Q: The target is a leucine-rich repeat domain protein from Pseudomonas amygdali.

Target sequence: MRGLFRRLGIGAPSHSPELAVKSLYPDFSEEQVTTFLQALRAEHTGSASQLTNFVRQRLQGLAQELSTLQTGLDNWVLQAEPSSLLRPRAIAALRIRNCWRRLSAHCRNYQGEFLGYSLDLEGLRIGNMPQVLADFSHVAVLNARNMRLTHSQADVLLKETLKN

Starting minibinder sequence: MEREREERIAFRAFLRNERFLRRKIKKNPTPEAFADLALLYSYWRAFRRGDLSPLRFIKSAVAFVR

Backbone model:
């Protein structure tokens, strides 16, 4: 029974590695897809006959990371107390997921060099930050201004040292 | 009574609320309407994972139709 409903989501991985990359990062250009796949292939240290399976496994791992992130964010949103946190958390979760998928704004220096992606949570009263198991090393800027944290949450943020 | 019946009712509730919220956003794209749609999808995914019963999902989804 359960298979019918589960079939409707991002289900089976694409046979094409290019389509799998576009599924993860929908705004990548063809050049970005090619560059991304080149970087993955460069991680392979085994025989050339194993390369196709290595790339497939790495892409499946990224799809699993996105699925795990989605689940963690959904749980964090739906555990909101008081219920007034539900909407801000839903927005934050959407922005966090989009940032992981490289759908957020680019950060560039004054010379136009790409530094990474931004995550903008400004003004969202979310109570606490979600605990997520995903790689956000592509994020150059986190905007957490005016999130109106409680005293204990503000104290945690101060102890974690403001990044800006 | 039947688990399949409850799941069909939950799916129909999901479709009704998704259509309502998408129409609401099309007419007036407010942050609140986008948040409600995001919440509906979070509830729907939790239901599909087995983390919410059909009845709990239906109760949560009815709140969006106001």

A: All the structures and outcomes discussed here are computed predictions, and none has been checked by experiment.

Q: What does R45Y do in the binder?

A: The modelled interaction gets much weaker. R45, on the binder's second helix, lies against target Q70 and D74 and forms a salt bridge with D74. Tyrosine removes a positive charge near target R97, but it also gives up that bridge, and the mutant has no reliable placement on the target. The attraction to D74 probably outweighs any repulsion from R97.

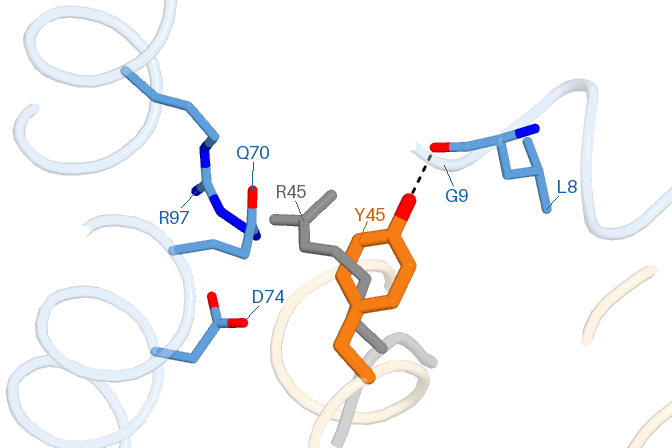
Binder replacement R45Y, with the old side chain gray, the new one orange, and target residues including Q70, D74 and R97 blue. Each close-up shows one of several predicted models, with close polar atoms joined by dashes; some don't hold up in repeat predictions, and the text doesn't count them.

Q: How about another arginine on that helix, with R48T?

A: This leaves the modelled interaction about the same. Neither arginine nor threonine at binder position 48 keeps up a contact with the target, which may be why this charge is dispensable. The starting design remains the parent sequence, the one on which new mutants are built.

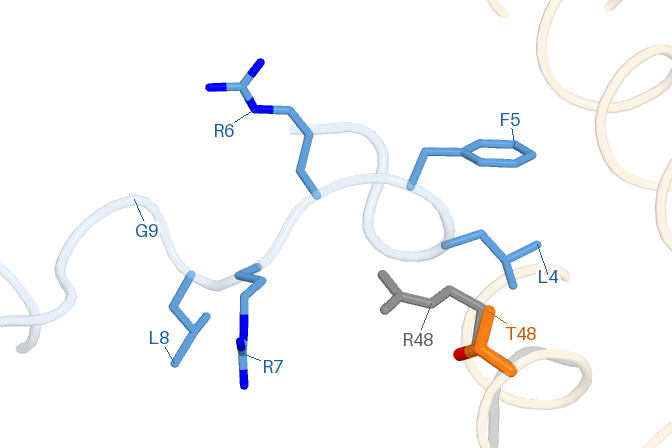
R48T, shown with target residues L4 through G9.

Q: What happens with S42H+Y43I?

A: The pair weakens the modelled interaction greatly. Binder S42 hydrogen-bonds to target D74 and sits against D74 and L78, while its neighbour Y43 also leans on target L78. The mutant cannot be docked with confidence. Histidine may crowd the site and isoleucine may lack the ring's reach, but their effects cannot be separated here.

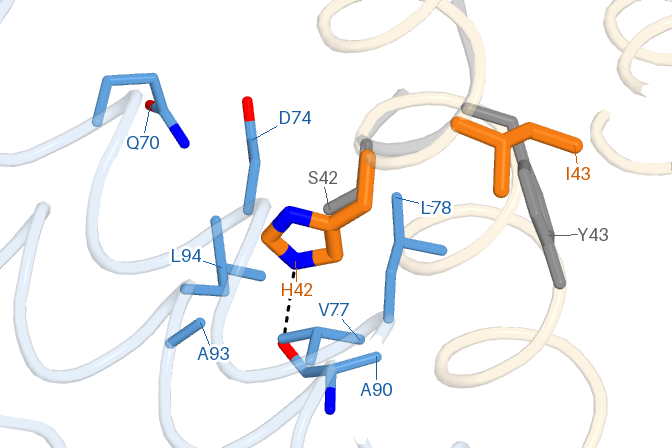
S42H+Y43I among target residues including D74, V77, L78 and A90.

Q: And F11I, on the binder's first helix?

A: There is no appreciable change in the modelled interaction. Phenylalanine makes no lasting contact with the target here, and neither does isoleucine, so the interface seems to have no need for this ring. The replacement is not kept.

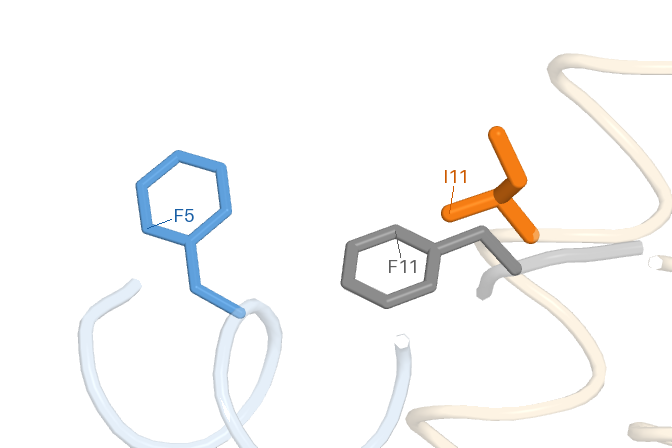
F11I, shown with target F5.

Q: Back on the second helix, what comes of S42E+R45Q?

A: A much weaker modelled interaction, with no dependable bound arrangement. In the parent sequence both positions engage target D74, serine through a hydrogen bond and arginine through a salt bridge. The mutant brings a negative charge toward that aspartate while removing a positive one, a combination likely to be unfavorable.

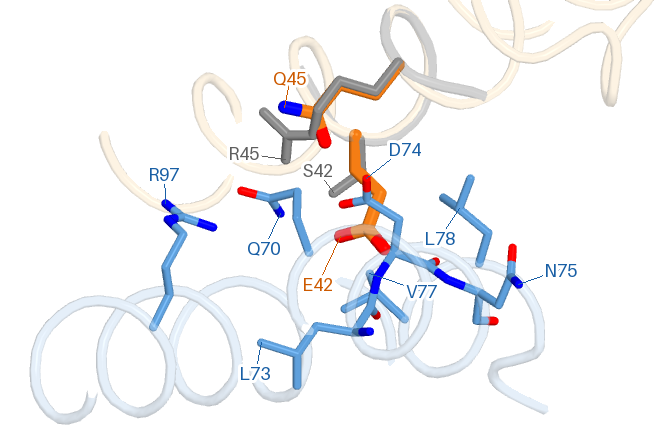
S42E+R45Q laid onto the parent's pose, with target residues including Q70, D74, L78 and R97.

Q: How does L39V+R48L fare?

A: The modelled interaction gets weaker, and the binder's placement becomes uncertain. Binder L39 nestles against target L86, R87 and A90, and the shorter valine may not fill that space. Binder R48 has no stable contact and tolerates threonine, so suspicion falls on L39V, although this mutant does not isolate it.

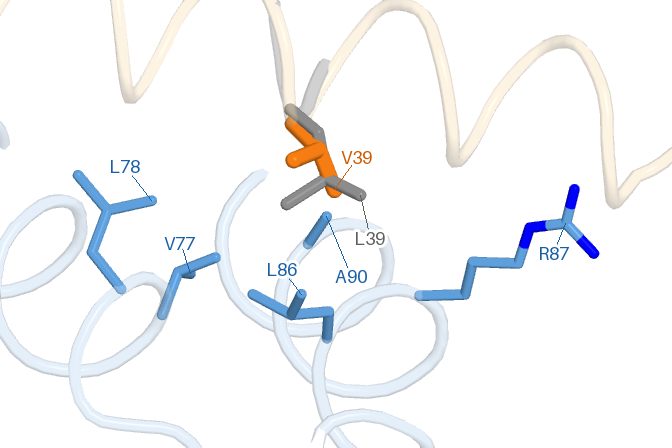
L39V, with target V77, L78, L86, R87 and A90.

Q: What about S42G+Y43R?

A: This mutant's modelled interaction is weaker, and no clear docking emerges. Glycine removes the binder hydroxyl that bonds to target D74, and it tends to destabilize helices. Arginine puts a charge where the tyrosine ring meets the target's nonpolar L78. Either could account for the loss.

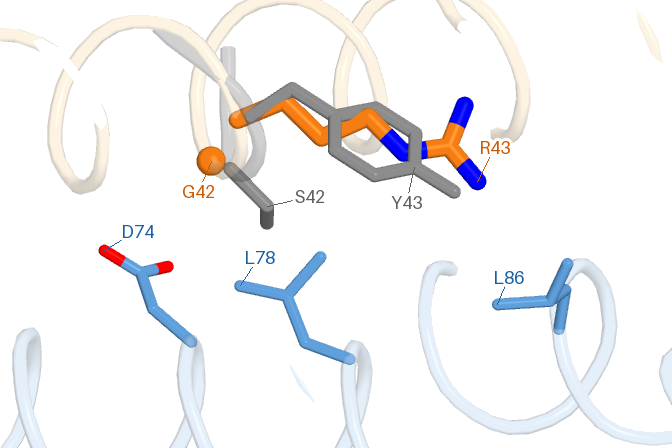
S42G+Y43R, with target D74, L78 and L86.

Q: What is the result of E4N+R45Q?

A: The modelled interaction becomes far weaker, leaving the complex poorly defined. Binder E4, on the first helix, has no regular partner on the target. The likelier cause is at position 45, where glutamine, like tyrosine, lacks the charge needed for a salt bridge to target D74.

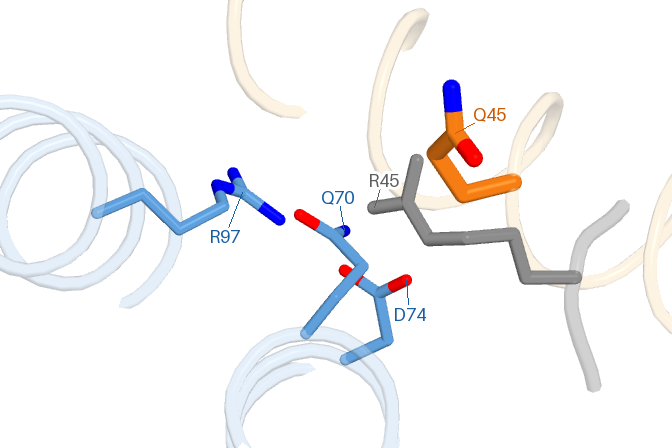
R45Q, with target Q70, D74 and R97.

Q: And D36E+R45Y?

A: Again the modelled interaction is much weaker, with no trustworthy placement. Binder D36, on the second helix, forms a salt bridge with target R87, and glutamate keeps that charge on a longer arm. Since R45Y alone already causes a large loss, this says little about whether D36E is tolerated.

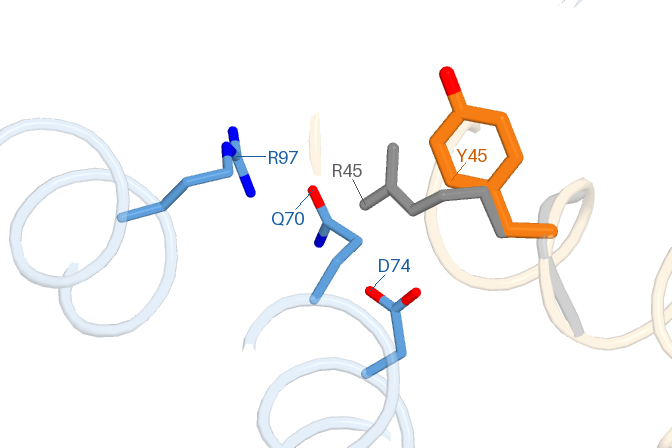
R45Y laid onto the parent's pose, with target Q70, D74 and R97.

Q: What does W44Y do?

A: The modelled interaction stays essentially level. Although binder position 44 lies between Y43 and R45, neither aromatic residue there engages the target consistently. Successive side chains point in different directions around a helix, so neighbours can have very different roles. The parent sequence is still the starting design.

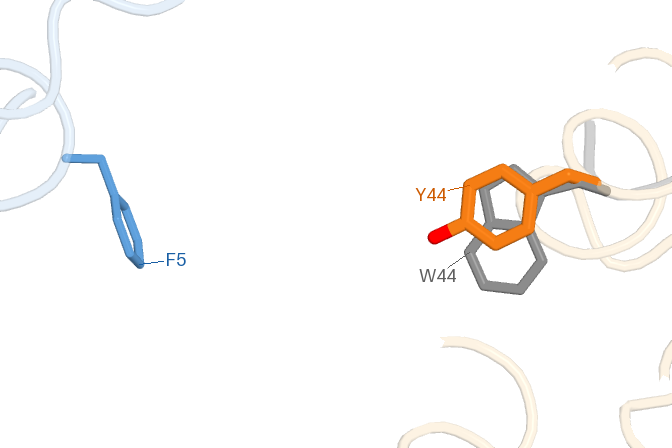
W44Y, shown with target F5.

Q: How does E7L+R49Y turn out?

A: It weakens the modelled interaction, and the docking becomes unreliable. Binder R49, on the second helix, rests against target T71 and joins R45 in pairing with target D74. Tyrosine cannot supply that charge. This is the more plausible cause, since E7 on the binder's first helix has no persistent contact, but the replacements are not assessed separately.

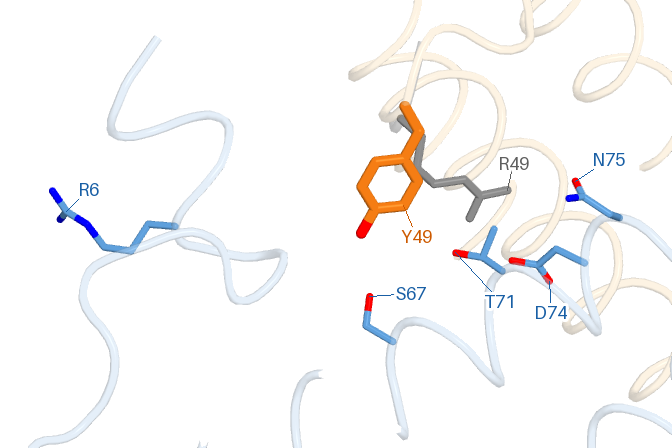
R49Y, with target residues including T71, D74 and N75.

Q: What happens with S42V?

A: The modelled interaction gets much stronger. Valine gives up serine's hydrogen bond to target D74, but stays against D74 and L78 and also reaches target V77, while the binder shifts its position. A compact nonpolar side chain appears to suit the patch formed by V77 and L78 better than a hydroxyl does. A hydrogen bond can be worth trading away, partly because water offers polar groups similar bonds in the unbound state. S42V is carried into the parent sequence.

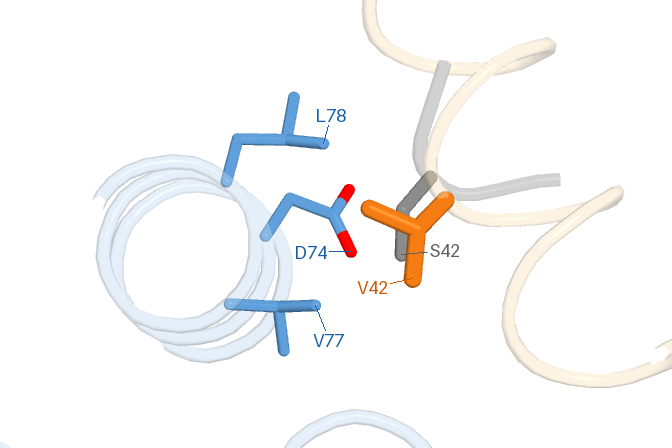
S42V, with target D74, V77 and L78.

Q: On that parent sequence, what does L39I+V42W do?

A: The modelled interaction weakens sharply, and the binder finds no convincing position. Tryptophan is probably too large for the space valine occupies against target D74, V77 and L78. Isoleucine branches closer to the backbone than leucine and may also disturb the fit against target L86, R87 and A90.

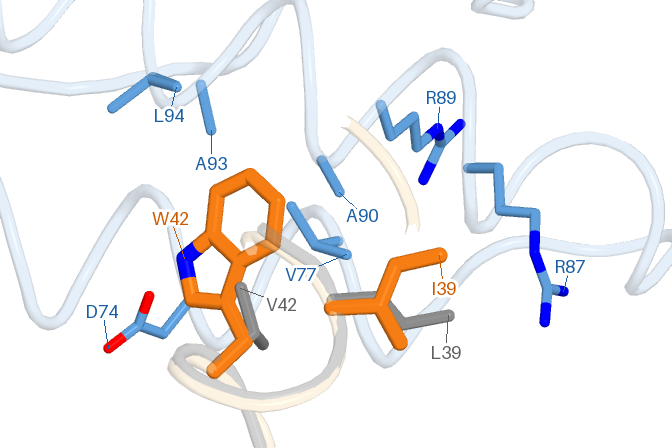
L39I+V42W laid onto the parent's pose, with target residues including D74, V77, R87 and A90.

Q: And V42H by itself?

A: That gives a far weaker modelled interaction. Valine's contacts with target D74, V77 and L78 give way to an ill-defined complex, and here binder position 42 alone is responsible. Histidine is larger and more polar, which supports the inference that this site prefers a small hydrophobic group.

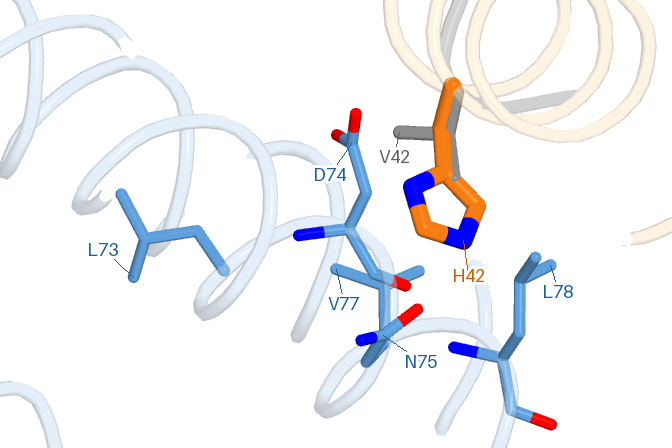
V42H laid onto the parent's pose, with target residues including D74, V77 and L78.

Q: What about Y43V, next door?

A: The modelled interaction is much weaker. Binder Y43 lies against target L78, whereas valine only grazes it, and the binder settles in a different position. Hydrophobic character alone seems insufficient: the side chain that suits position 42 is probably too short at 43.

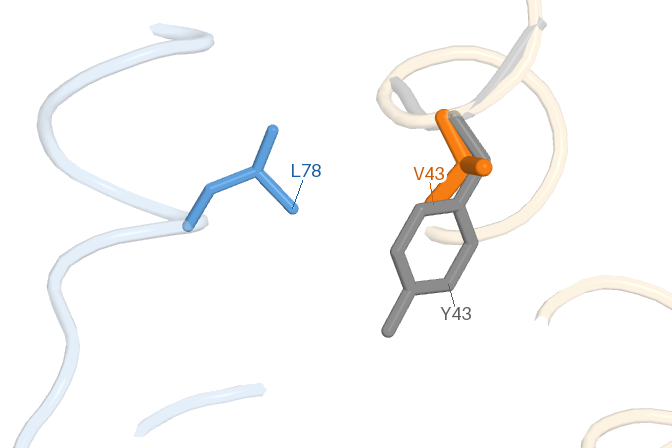
Y43V and target L78, with the parent binder laid onto the mutant's pose.

Q: How does E32R+F34M fare?

A: The modelled interaction gets stronger. Both positions are on the binder's second helix. In the current parent sequence E32 has no sustained contact, whereas R32 lies against target R87, despite bringing like charges together. Position 34 only brushes target I91, whether as phenylalanine or methionine. The added packing may help, but the contacts do not clearly explain the gain, and neither replacement can take the credit alone. Both join S42V in the parent sequence.

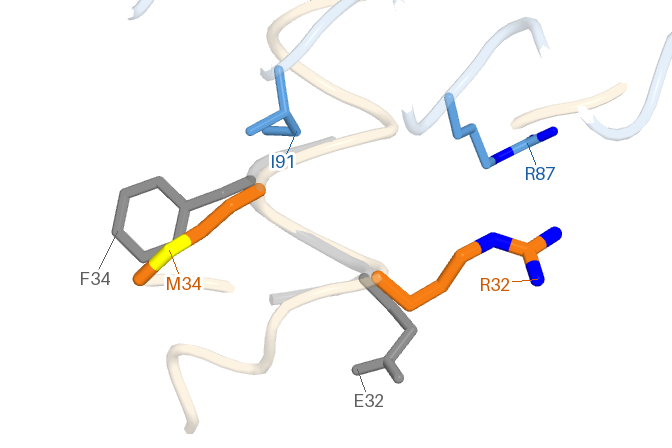
E32R+F34M, with target R87 and I91.

Q: What comes of A46K+F64Y?

A: A large weakening of the modelled interaction. At position 46 on the binder's second helix, lysine only skims target L78, as alanine does. On the third helix, F64 has a faint contact with target R87 that tyrosine does not maintain. Binder R49 also loses its packing against target T71. A long, charged lysine might disturb that neighbourhood, but these modest changes do not fully explain so large a loss.

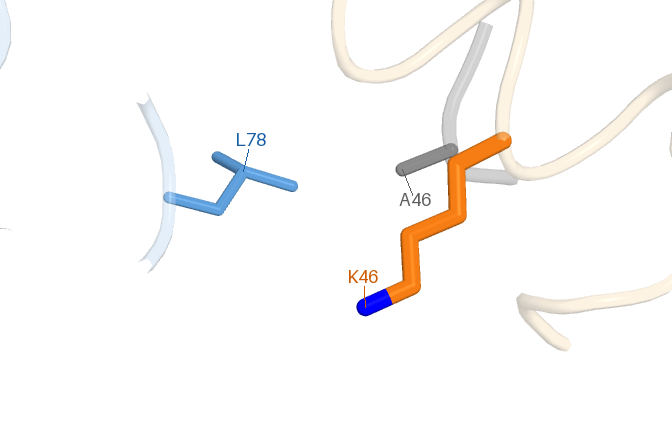
A46K, with target L78.

Q: And A46V?

A: The modelled interaction is about unchanged. Valine makes fuller contact with target L78 than alanine does. Meanwhile, binder R49 gains a hydrogen bond to target N75 and loses its salt bridge with target D74. These changes may offset one another, and the replacement is not carried forward.

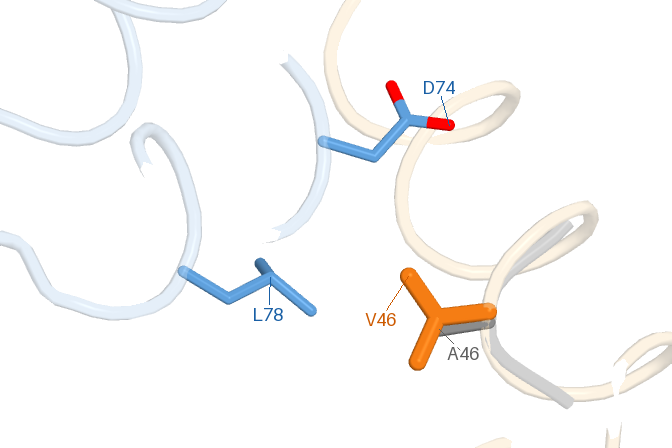
A46V, with target D74 and L78.

Q: What happens with D36Q+L39Y?

A: The modelled interaction gets far weaker, and it is no longer clear where the binder sits. Glutamine lacks the negative charge that lets binder D36 form a salt bridge with target R87. Tyrosine may also be too bulky for the spot where binder L39 meets target L86, R87 and A90. Either replacement, or both, could be responsible.

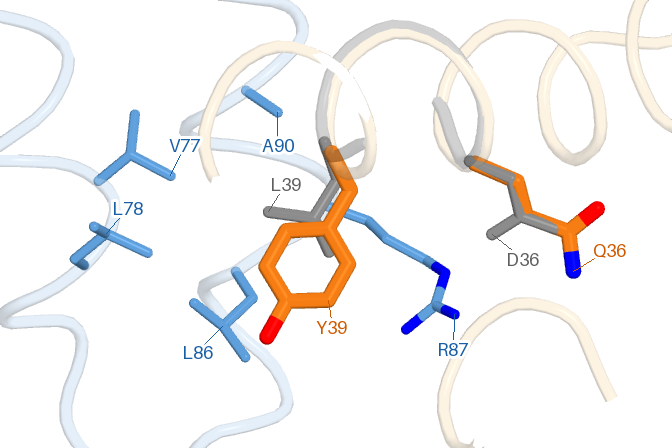
D36Q+L39Y laid onto the parent's pose, with target V77, L78, L86, R87 and A90.

Q: Which design comes out best overall?

A: The one carrying E32R+F34M+S42V. Its modelled interaction is much stronger than the starting design's, and its interface is predicted with confidence.

Final sequence: MEREREERIAFRAFLRNERFLRRKIKKNPTPRAMADLALLYVYWRAFRRGDLSPLRFIKSAVAFVR

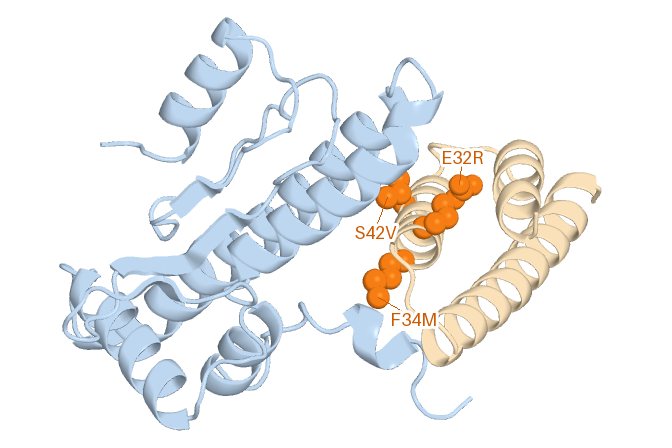
The whole final complex, with the target pale blue, the binder pale orange and the side chains changed by E32R+F34M+S42V as orange spheres.

Q: So what does this target want from a binder?

A: The predictions favor a helix with a nonpolar middle and salt bridges on either side. In the middle, binder position 42 does best with a compact hydrophobic residue, valine, against target D74, V77 and L78. Position 43 appears to need the reach of a side chain like tyrosine to cover target L78. Binder A35, A38 and L39 meet the surface formed by target L86, R87, A90 and I91. The alanines are never varied, and leucine is the safest choice at 39, though it is only replaced alongside other residues.

On one side, the predictions favor arginines at binder positions 45 and 49 to pair with target D74, with the clearest evidence at 45. On the other, binder D36 supplies a negative charge for target R87, and binder R32 with M34 is favored as a pair. The single replacements at binder positions 11, 44 and 48 make little difference, as does valine at 46.

The predictions argue against removing positive charge near target D74, putting a bulky or polar residue at binder position 42, or shortening Y43. With less certainty, they also discourage losing the negative charge at 36, and placing tyrosine at 39, glycine at 42 or lysine at 46.